# Designing an antibody Fv against a C_GCAxxG_C_C family protein

The target is a C_GCAxxG_C_C family protein from Anaerosporomusa subterranea: MERKDMATEVFGRGLTCSQAVAVAFAEHYGIDPDTILKLSRGFGGGMGGMGGQCGAVSGAYMVIGMGYDPTDPVAKGKVYEKVQEFTRKFRERHSELNCNVLLGCDISSAEGKALMKEKNLRETHCACFVKDSVDIAEEVLGLRS

The starting binder, with heavy (H:) and light (L:) chains each numbered sequentially and target residues left unprefixed, is: VH: EVQLVQSGAEVKKPGESLKISCKGSGYDFTDGWIHWVRQAPGQRLEWMGSIGPYNGKKAYNQKFKDRFVFSLDTSVSTAYLQISSLKAEDTAVYYCARSRLFAMDYWGQGTTVTVSS VL: DIQMTQSPSSVSASVGDRVTITCSASQGGLFGVNWYQQKPGKAPKLLIYHTTRLQSGVPSRFSGSGSGTDFTLTISSLQPEDFATYYCQYSLSLPRTFGGGTKLEIK

A model of the two together, with the target as the first chain:
């Protein structure tokens, strides 16, 4: 099983895209997975269900930070560089970062929620963003095996 | 192929020390935690703790926080278990296992330790 | 700490039988349990991970199920090589506690 497939499994169990991406790296960095799940949950649904930045992208940003010293000023610059590299690669694949734009509907609205169910956008789109975010994060962090 | 190869059987007297090695091959040693598992004769598997080759973080089962020390040398892809002040009750088979994606998917062959006077 | 209760402690069955082994965790977790097979004198071998997923090379007669705190390993048609002790293990957080084991004997 690859890390991206485990993240898709987490997402398929009903957890948020941000939780799925972030928890997939918790073991590698030695971080309590329950803590990661708590910290990442609010970024689901484009931040609290508001349809903003894709939770898979936000989850990947959390992952990028996990491997660096939290108080070293030099590490801040390295984290930002990796975030920018991740973001460029994600845009190459999907063009956008915004959940509503990626899905083509306002996911906070009744109409958008109905459309998501009707077209199964969670499985046909969001699962792909989760899988790709893990894949790109592994590439950016040099975790390919 | 992924392999974990452990050092050979040991026969020791109470009060002595030993160090078990666990050499990994066939994978990126820095991606996967090494767990130590004890099995006394006729007993269940007992999780002792783990060490993360990426950053050297350690976690111990409370029962094994004393006398048991995990270490690793990533330059030779090897994890170590050191046991000091050996007791007869330390007689067991000691396994190392790789944990990746929250599962211990590959195991060493085990190291039999006998502690007797 | 996580406690794992596994039952039965032993079972005797015939080739071709369906065998079910259960495991109860003191608290739930995202991935539930992993299942391992251990033959006498050998290291444990991963069978099932994340409650339901079959490890590569494991025969399809093995399956896992469960949710919350209650989990089951099933062997749908017992084979002679399935004689072993089976362990469940908590999979998400530390400690990665093992169940007490179930010894499966072939009649």
């Amino acid at each position: 099983m690859e890390r991206k497939d485990m993240a898709t499994e987490v997402f398929g169990r009903g957890l948020t895209c941000s939780q799925a991406v972030a928890v997939a790296f918790a073991e590698h960095y030695g971080i309590d997975p329950d803590t990661i799940l708590k910290l990442s949950r609010g970024f689901g649904g484009g931040m609290g269900g508001m349809g903003g930045q894709c939770g898979a992208v936000s989850g990947a940003y959390m992952v990028i930070g996990m491997g660096y010293d939290p108080t070293d000023p030099v590490a801040k610059g390295k984290v930002y560089e990796k975030v920018q590299e991740f973001t460029r690669k994600f845009r190459e694949r999907h063009s956008e970062l915004n959940c509503n734009v990626l899905l083509g509907c306002d996911i906070s609205s009744a109409e958008g929620k109905a459309l998501m169910k009707e077209k199964n956008l969670r499985e046909t789109h969001c699962a792909c963003f989760v899988k790709d975010s893990v894949d790109i994060a592994e590439e950016v962090l040099g975790l390919r095996s | 192929e992924v392999q974990l190869v452990q050092s050979g059987a040991e026969v020791k007297k109470p009060g002595e020390s030993l160090k078990i090695s666990c050499k990994g091959s066939g994978y990126d040693f820095t991606d996967g935690w090494i767990h130590w598992v004890r099995q006394a004769p006729g007993q269940r598997l007992e999780w002792m703790g783990s060490i993360g080759p990426y950053n050297g973080k350690k976690a111990y089962n409370q029962k094994f926080k004393d006398r048991f020390v995990f270490s690793l040398d990533t330059s030779v892809s090897t994890a170590y278990l050191q046991i000091s002040s050996l007791k007869a009750e330390d007689t067991a088979v000691y396994y190392c296992a790789r944990s990746r994606l929250f599962a211990m998917d590959y195991w060493g062959q085990g190291t039999t330790v006998t502690v007797s006077s | 700490d996580i406690q794992m209760t596994q039952s039965p402690s032993s079972v005797s069955a015939s080739v071709g039988d369906r065998v079910t082994i259960t495991c109860s965790a003191s608290q739930g977790g995202l991935f539930g349990v992993n299942w391992y097979q251990q033959k006498p004198g050998k290291a444990p071998k991963l069978l099932i991970y994340h409650t339901t997923r079959l490890q590569s090379g494991v025969p399809s007669r093995f399956s896992g199920s469960g949710s919350g705190t209650d989990f089951t390993l099933t062997i749908s048609s017992l084979q002679p090589e399935d004689f072993a002790t089976y362990y469940c293990q908590y999979s998400l957080s530390l400690p990665r506690t093992f169940g007490g084991g179930t010894k499966l004997e072939i009649k």

Nothing here is measured: every structure and every effect on binding is a model's prediction.

## Mutant 1

If the binder carried H:Leu101 to Phe and L:Ser93 to Thr, would its binding get stronger? No, predicted binding stays about the same.

In CDR-H3, either side chain lies against Met1, Glu2, Arg3 and Met6, while the backbone hydrogen-bonds to Glu27. The ring thus reaches no new partner. L:Thr93 rests on Asp34, which the serine only grazes. Neither replacement is kept.

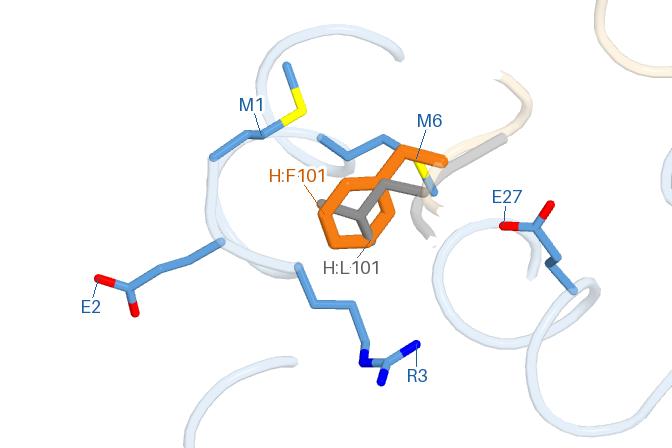
H:Leu101 to Phe beside Met1, Arg3, Met6 and Glu27, with the old side chain gray, the new one orange and target residues blue. The close-ups each come from a single predicted structure, whose polar contacts are dashed; the text goes by what most predictions agree on, which may be fewer bonds.

## Mutant 2

Will the target be bound less tightly after L:Gly29 to Asn and L:Phe31 to Leu? No, the model expects tighter binding, and this becomes the working design.

Both sit in CDR-L1, where position 29 has no lasting target contact before or after. L:Phe31 covers Met6, Glu9 and Val10 on a target helix, whereas leucine only brushes Met6 and Arg13. The contacts do not explain the gain, and neither replacement can be credited alone.

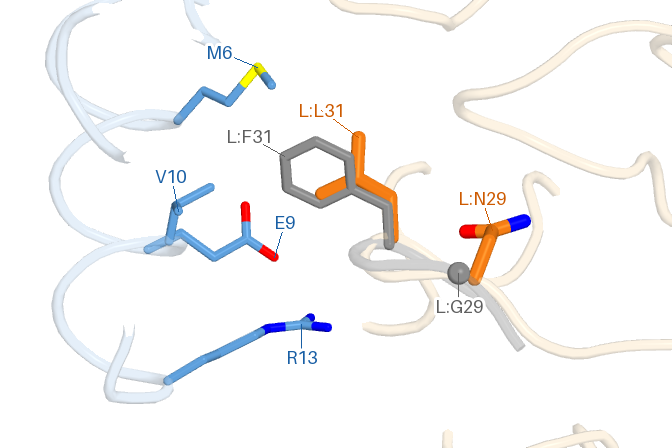
L:Phe31 to Leu and L:Gly29 to Asn, with Met6, Glu9, Val10 and Arg13.

## Mutant 3

What consequence does L:Leu30 to Met have for binding? Predicted binding becomes weaker, so leucine stays.

Methionine preserves this CDR-L1 position's contacts with Val10 and Leu15 and its backbone hydrogen bond to Arg13. It also spreads over Arg13 and Gly14. Since contact grows, the cost may lie in immobilizing a more flexible side chain where compact, branched leucine already fits.

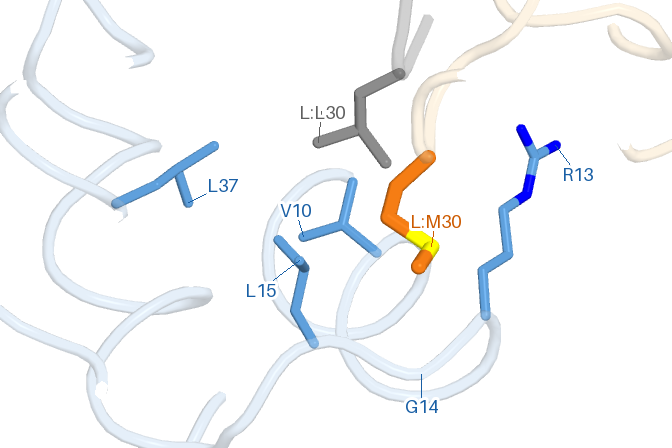
L:Leu30 to Met, with Val10, Arg13, Gly14 and Leu15.

## Mutant 4

After H:Trp33 to Gly and L:Tyr49 to Thr, how well does this binder bind? Probably about as well as before, the model suggests.

Glycine gives up the CDR-H1 tryptophan's packing against Glu27 and Gly30 and its hydrogen bond to the Glu27 backbone. In the framework, threonine hardly reaches Met1, which tyrosine covers. These aromatic contacts seem to matter less than their size suggests. The working design is unchanged.

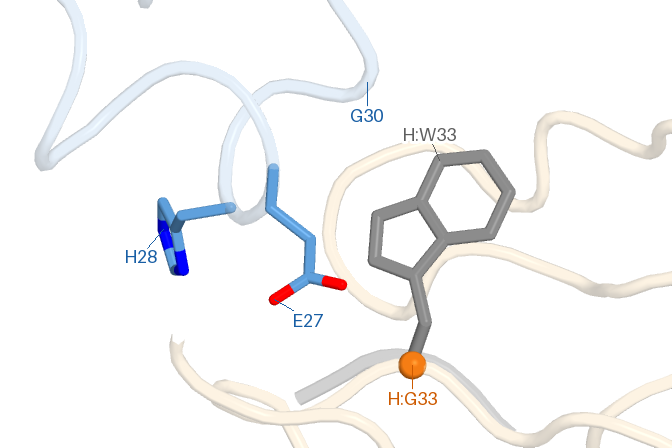
H:Trp33 to Gly, with Glu27, His28 and Gly30.

## Mutant 5

If the binder carried H:Arg100 to Glu and L:Arg96 to Tyr, would its binding get stronger? No, it is predicted to weaken greatly, and both arginines stay.

H:Arg100, in CDR-H3, hydrogen-bonds to the Met1 backbone despite the like charge of nearby Arg3. L:Arg96, in CDR-L3, forms a salt bridge with Glu27. The mutant cannot be placed reliably on the target, so its contacts are unknown. Losing two positive charges and adding a negative one near Glu27 is a plausible cause.

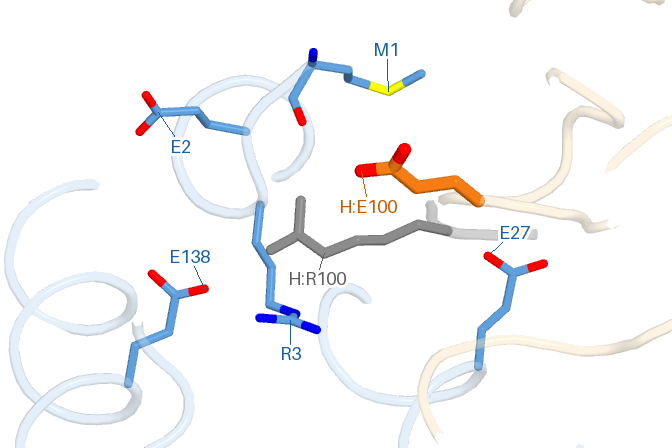
H:Arg100 to Glu, with Met1, Glu2, Arg3 and Glu27.

## Mutant 6

Will the target be bound less tightly after L:Leu92 to Phe? No, more tightly according to the prediction, and the working design takes the replacement.

From CDR-L3, leucine reaches only Pro33. Phenylalanine holds that contact and extends to Val23 and Leu37. These helical residues form a nonpolar patch, and burying more of it under a ring likely explains the gain.

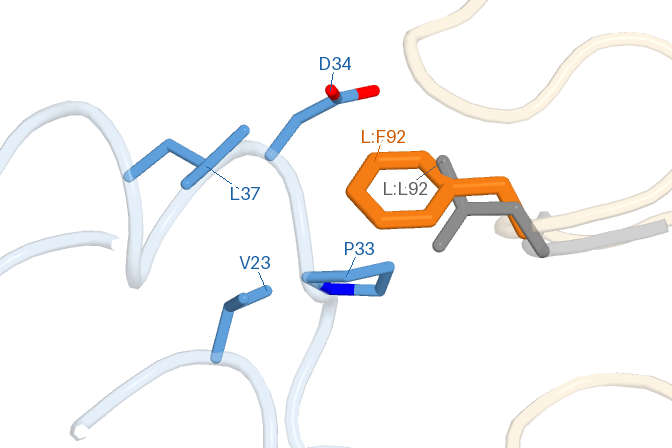
L:Leu92 to Phe, with Val23, Pro33 and Leu37.

## Mutant 7

What consequence does L:Arg53 to Asn have for binding? Essentially none is predicted, and arginine is retained.

In the working design, this CDR-L2 arginine lies against Glu9. The shorter, neutral asparagine hydrogen-bonds to the same residue. A polar partner seems sufficient here, even without a positive charge.

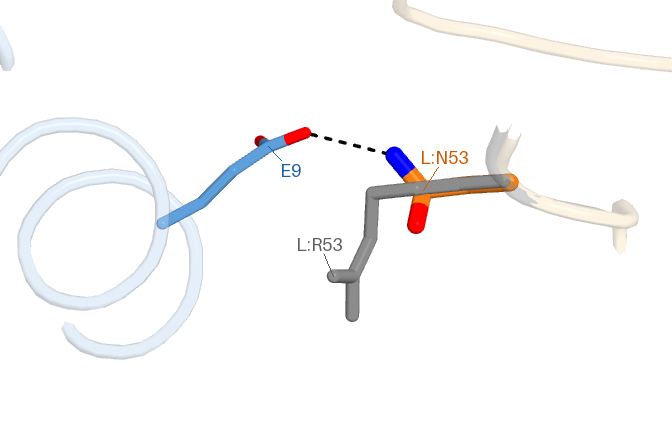
L:Arg53 to Asn beside Glu9.

## Mutant 8

After H:Arg100 to Trp and H:Leu101 to Tyr, how well does this binder bind? Much less well, the model expects, so both are dropped.

Tryptophan still hydrogen-bonds to the Met1 backbone and also packs against Met1, but it has no charge. Tyrosine maintains the backbone bond to Glu27 and touches Met1 and Met6, while losing Glu2 and Arg3. Two bulky neighbours may fit poorly in CDR-H3, or the arginine's charge may be missed.

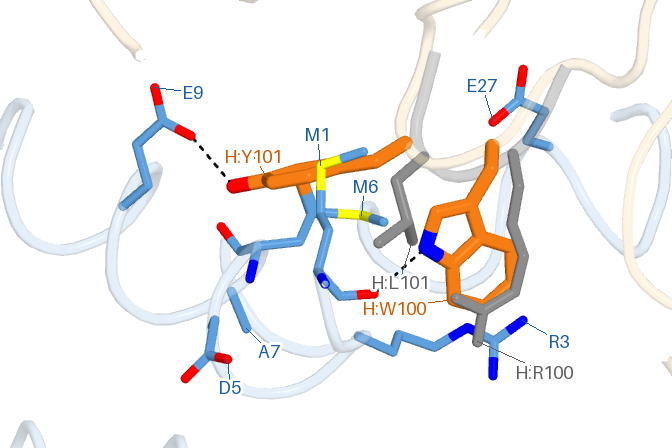
H:Leu101 to Tyr and H:Arg100 to Trp, with Met1, Arg3, Met6 and Glu27.

## Mutant 9

If the binder carried H:Asp31 to Glu and H:Phe102 to Arg, would its binding get stronger? No, computed binding weakens sharply, and neither is adopted.

In CDR-H1, the longer glutamate keeps the salt bridge to Arg3 but loses aspartate's hydrogen bond and packing with His28. In CDR-H3, arginine still meets Glu27 and Pro33 but leaves Met6, putting a charge into partly nonpolar surroundings. H:Asn55 also loses its bond to the Tyr29 backbone. Either replacement could be responsible.

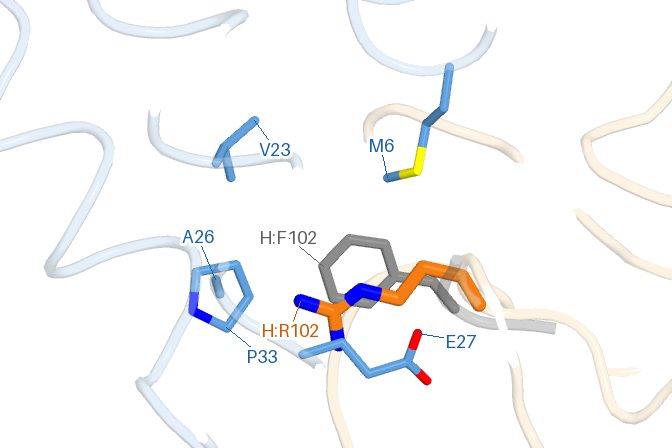
H:Phe102 to Arg, with Met6, Val23, Glu27 and Pro33.

## Mutant 10

Will the target be bound less tightly after H:Tyr54 to Ser and H:Arg100 to Ser? Yes, far less tightly in the model, so the working design stands.

The CDR-H2 tyrosine lies across His28, Tyr29 and Gly67 and hydrogen-bonds to the Gly67 backbone. Serine offers only a bond to the His28 backbone. H:Ser100 loses the bond to Met1 and scarcely touches the target. Both serines appear too short to cover the vacated surface.

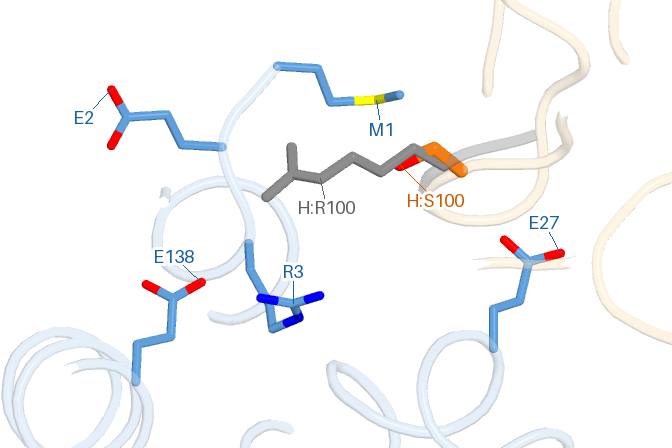
H:Arg100 to Ser, with Met1, Glu2, Arg3 and Glu27.

## Mutant 11

What consequence do H:Leu101 to Phe and L:Leu31 to Phe have for binding? The predicted binding is weaker, and both leucines remain.

H:Phe101 again reproduces leucine's contacts. L:Phe31 presses against Met6, Glu9, Val10 and Arg13, yet elsewhere the salt bridge between L:Arg96 and Glu27 disappears. Since H:Phe101 is tolerated in mutant 1, suspicion falls on L:Phe31, which would agree with mutant 2. The two rings might also crowd each other around Met6.

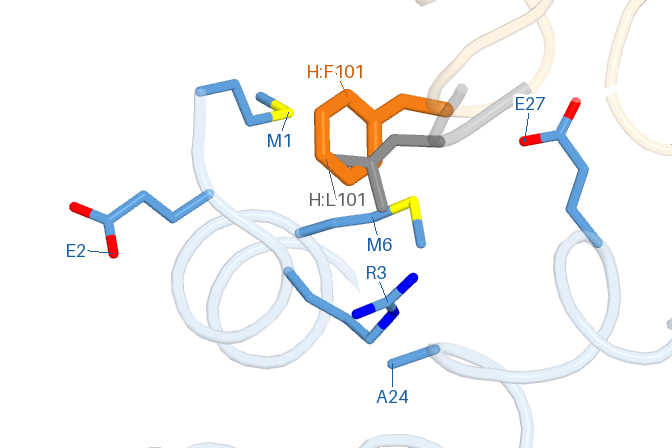
H:Leu101 to Phe, with Met1, Arg3, Met6 and Glu27.

## Mutant 12

After H:Tyr54 to Phe and L:Pro95 to Ile, how well does this binder bind? Probably better than before, by the prediction, and both enter the working design.

Phenylalanine stays against Tyr29 and Gly67, giving up the hydroxyl's hydrogen bond and the His28 contact. Position 95, in CDR-L3, makes no stable target contact either way, though removing proline could relax the loop. Elsewhere, L:Phe92 gains Met6, L:Leu30 packs against Arg13 and H:Trp33 bonds to the His28 backbone, while H:Asp31 and H:Asn55 lose hydrogen bonds. The binder may sit slightly differently, but the credit cannot be divided.

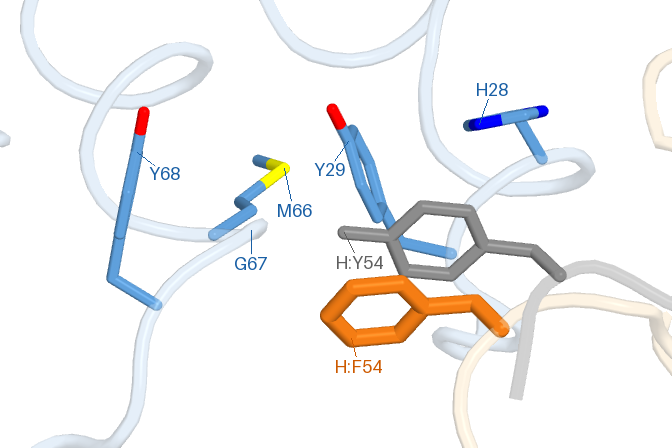
H:Tyr54 to Phe, with His28, Tyr29 and Gly67.

## Mutant 13

If the binder carried H:Gly52 to Ala and H:Arg100 to Tyr, would its binding get stronger? No, it is expected to weaken, and the pair is set aside.

Alanine's added methyl, in CDR-H2, just reaches Gly30. Tyrosine loses the bond to Met1 and only skims Met1, Arg3 and Glu27. Every mutant lacking H:Arg100 fares worse, even when tryptophan preserves that bond. Arginine's charge or long, flexible shape may therefore matter, although each mutant carries a second replacement.

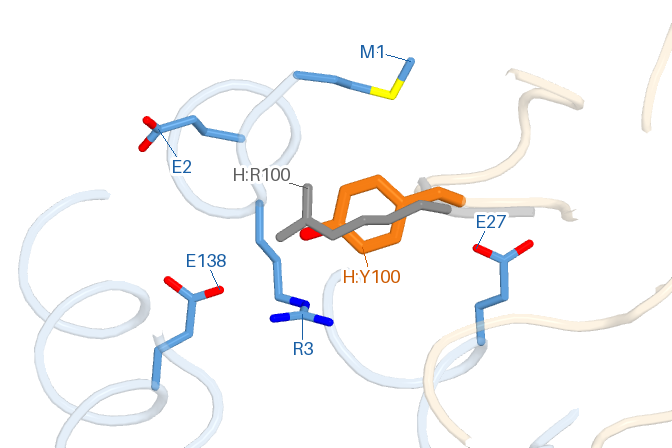
H:Arg100 to Tyr, with Met1, Arg3 and Glu27.

## Mutant 14

Will the target be bound less tightly after H:Phe102 to Tyr and L:Arg53 to Ile? Yes, modelled binding is weaker, so neither is carried forward.

Tyrosine keeps phenylalanine's contacts, touches Val23 and adds hydrogen bonds to the Val23 and Glu27 backbones. These may not repay the cost of burying a hydroxyl. Isoleucine still touches Glu9 but loses the salt bridge and Met1 contact that arginine makes in the current working design. Unlike asparagine, it cannot offer Glu9 a side-chain hydrogen bond.

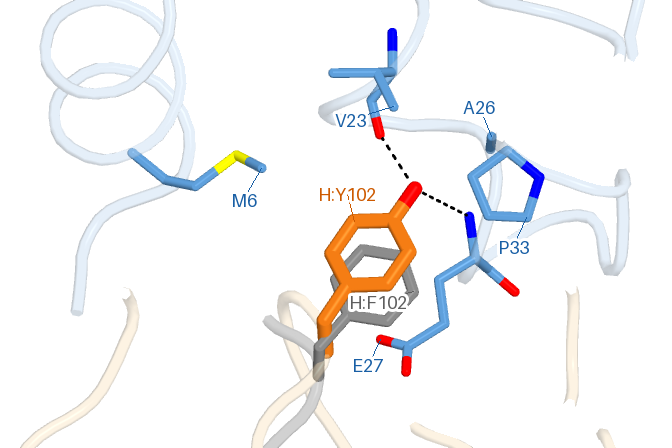
H:Phe102 to Tyr, with Met6, Val23, Glu27 and Pro33.

## Mutant 15

What consequence do H:Phe54 to Tyr and H:Phe102 to Trp have for binding? Binding is predicted to weaken, and both phenylalanines stay.

Tyrosine touches the same Tyr29 and Gly67 without recovering its earlier hydrogen bond. Tryptophan adds Ala26 to the contacts with Met6, Glu27 and Pro33, but L:Phe92 loses Met6 and L:Leu30 loses its packing against Arg13. The larger ring may nudge the light chain away, though its effect is not isolated.

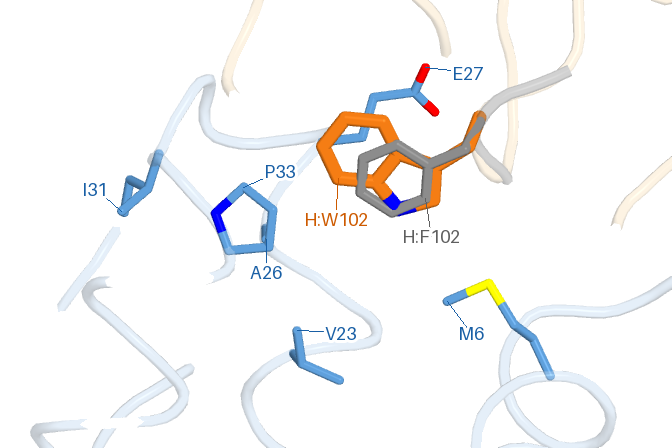
H:Phe102 to Trp, with Met6, Ala26, Glu27 and Pro33.

## The final design and what the target favors

Mutant 12 is the best design overall, with far stronger predicted binding than the start and a confidently modelled interface. It carries H:Tyr54 to Phe, L:Gly29 to Asn, L:Phe31 to Leu, L:Leu92 to Phe and L:Pro95 to Ile.

Its sequence is: VH: EVQLVQSGAEVKKPGESLKISCKGSGYDFTDGWIHWVRQAPGQRLEWMGSIGPFNGKKAYNQKFKDRFVFSLDTSVSTAYLQISSLKAEDTAVYYCARSRLFAMDYWGQGTTVTVSS VL: DIQMTQSPSSVSASVGDRVTITCSASQGNLLGVNWYQQKPGKAPKLLIYHTTRLQSGVPSRFSGSGSGTDFTLTISSLQPEDFATYYCQYSFSLIRTFGGGTKLEIK

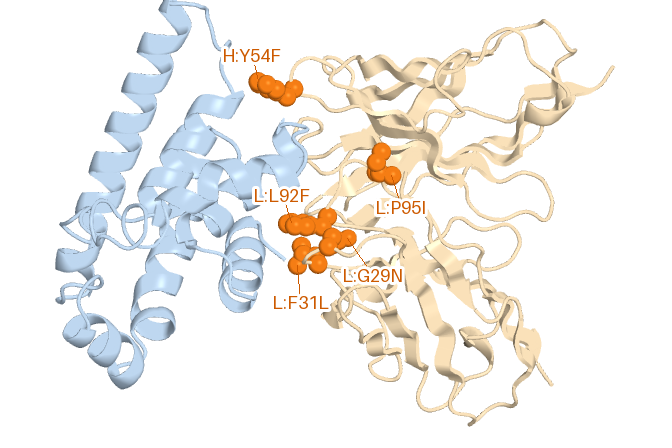
The final complex, with the target pale blue, the binder pale orange and side chains that differ from the start as orange spheres.

The predictions favor well-fitted nonpolar side chains over Met6, Val23, Pro33 and Leu37. Phenylalanine at L:92 is the one gain traced to a single replacement. Phenylalanine also suits H:102, where larger or more polar residues appear only in mutants predicted to bind less well. Leucines suit L:30 and L:31 near Val10, H:101 accepts leucine or phenylalanine, and H:54 favors a ring against Tyr29 and Gly67.

Glu27 is the polar centre, held by L:Arg96, H:Ser99 and the backbone of H:101 and H:102. The predictions favor preserving this network, along with H:Asp31 opposite Arg3, a polar residue at L:53 facing Glu9, and H:Arg100 despite its like-charged neighbour. They argue against removing the CDR3 arginines or adding bulk simply to gain contact, since several mutants that touch more of the target are predicted to bind it less well.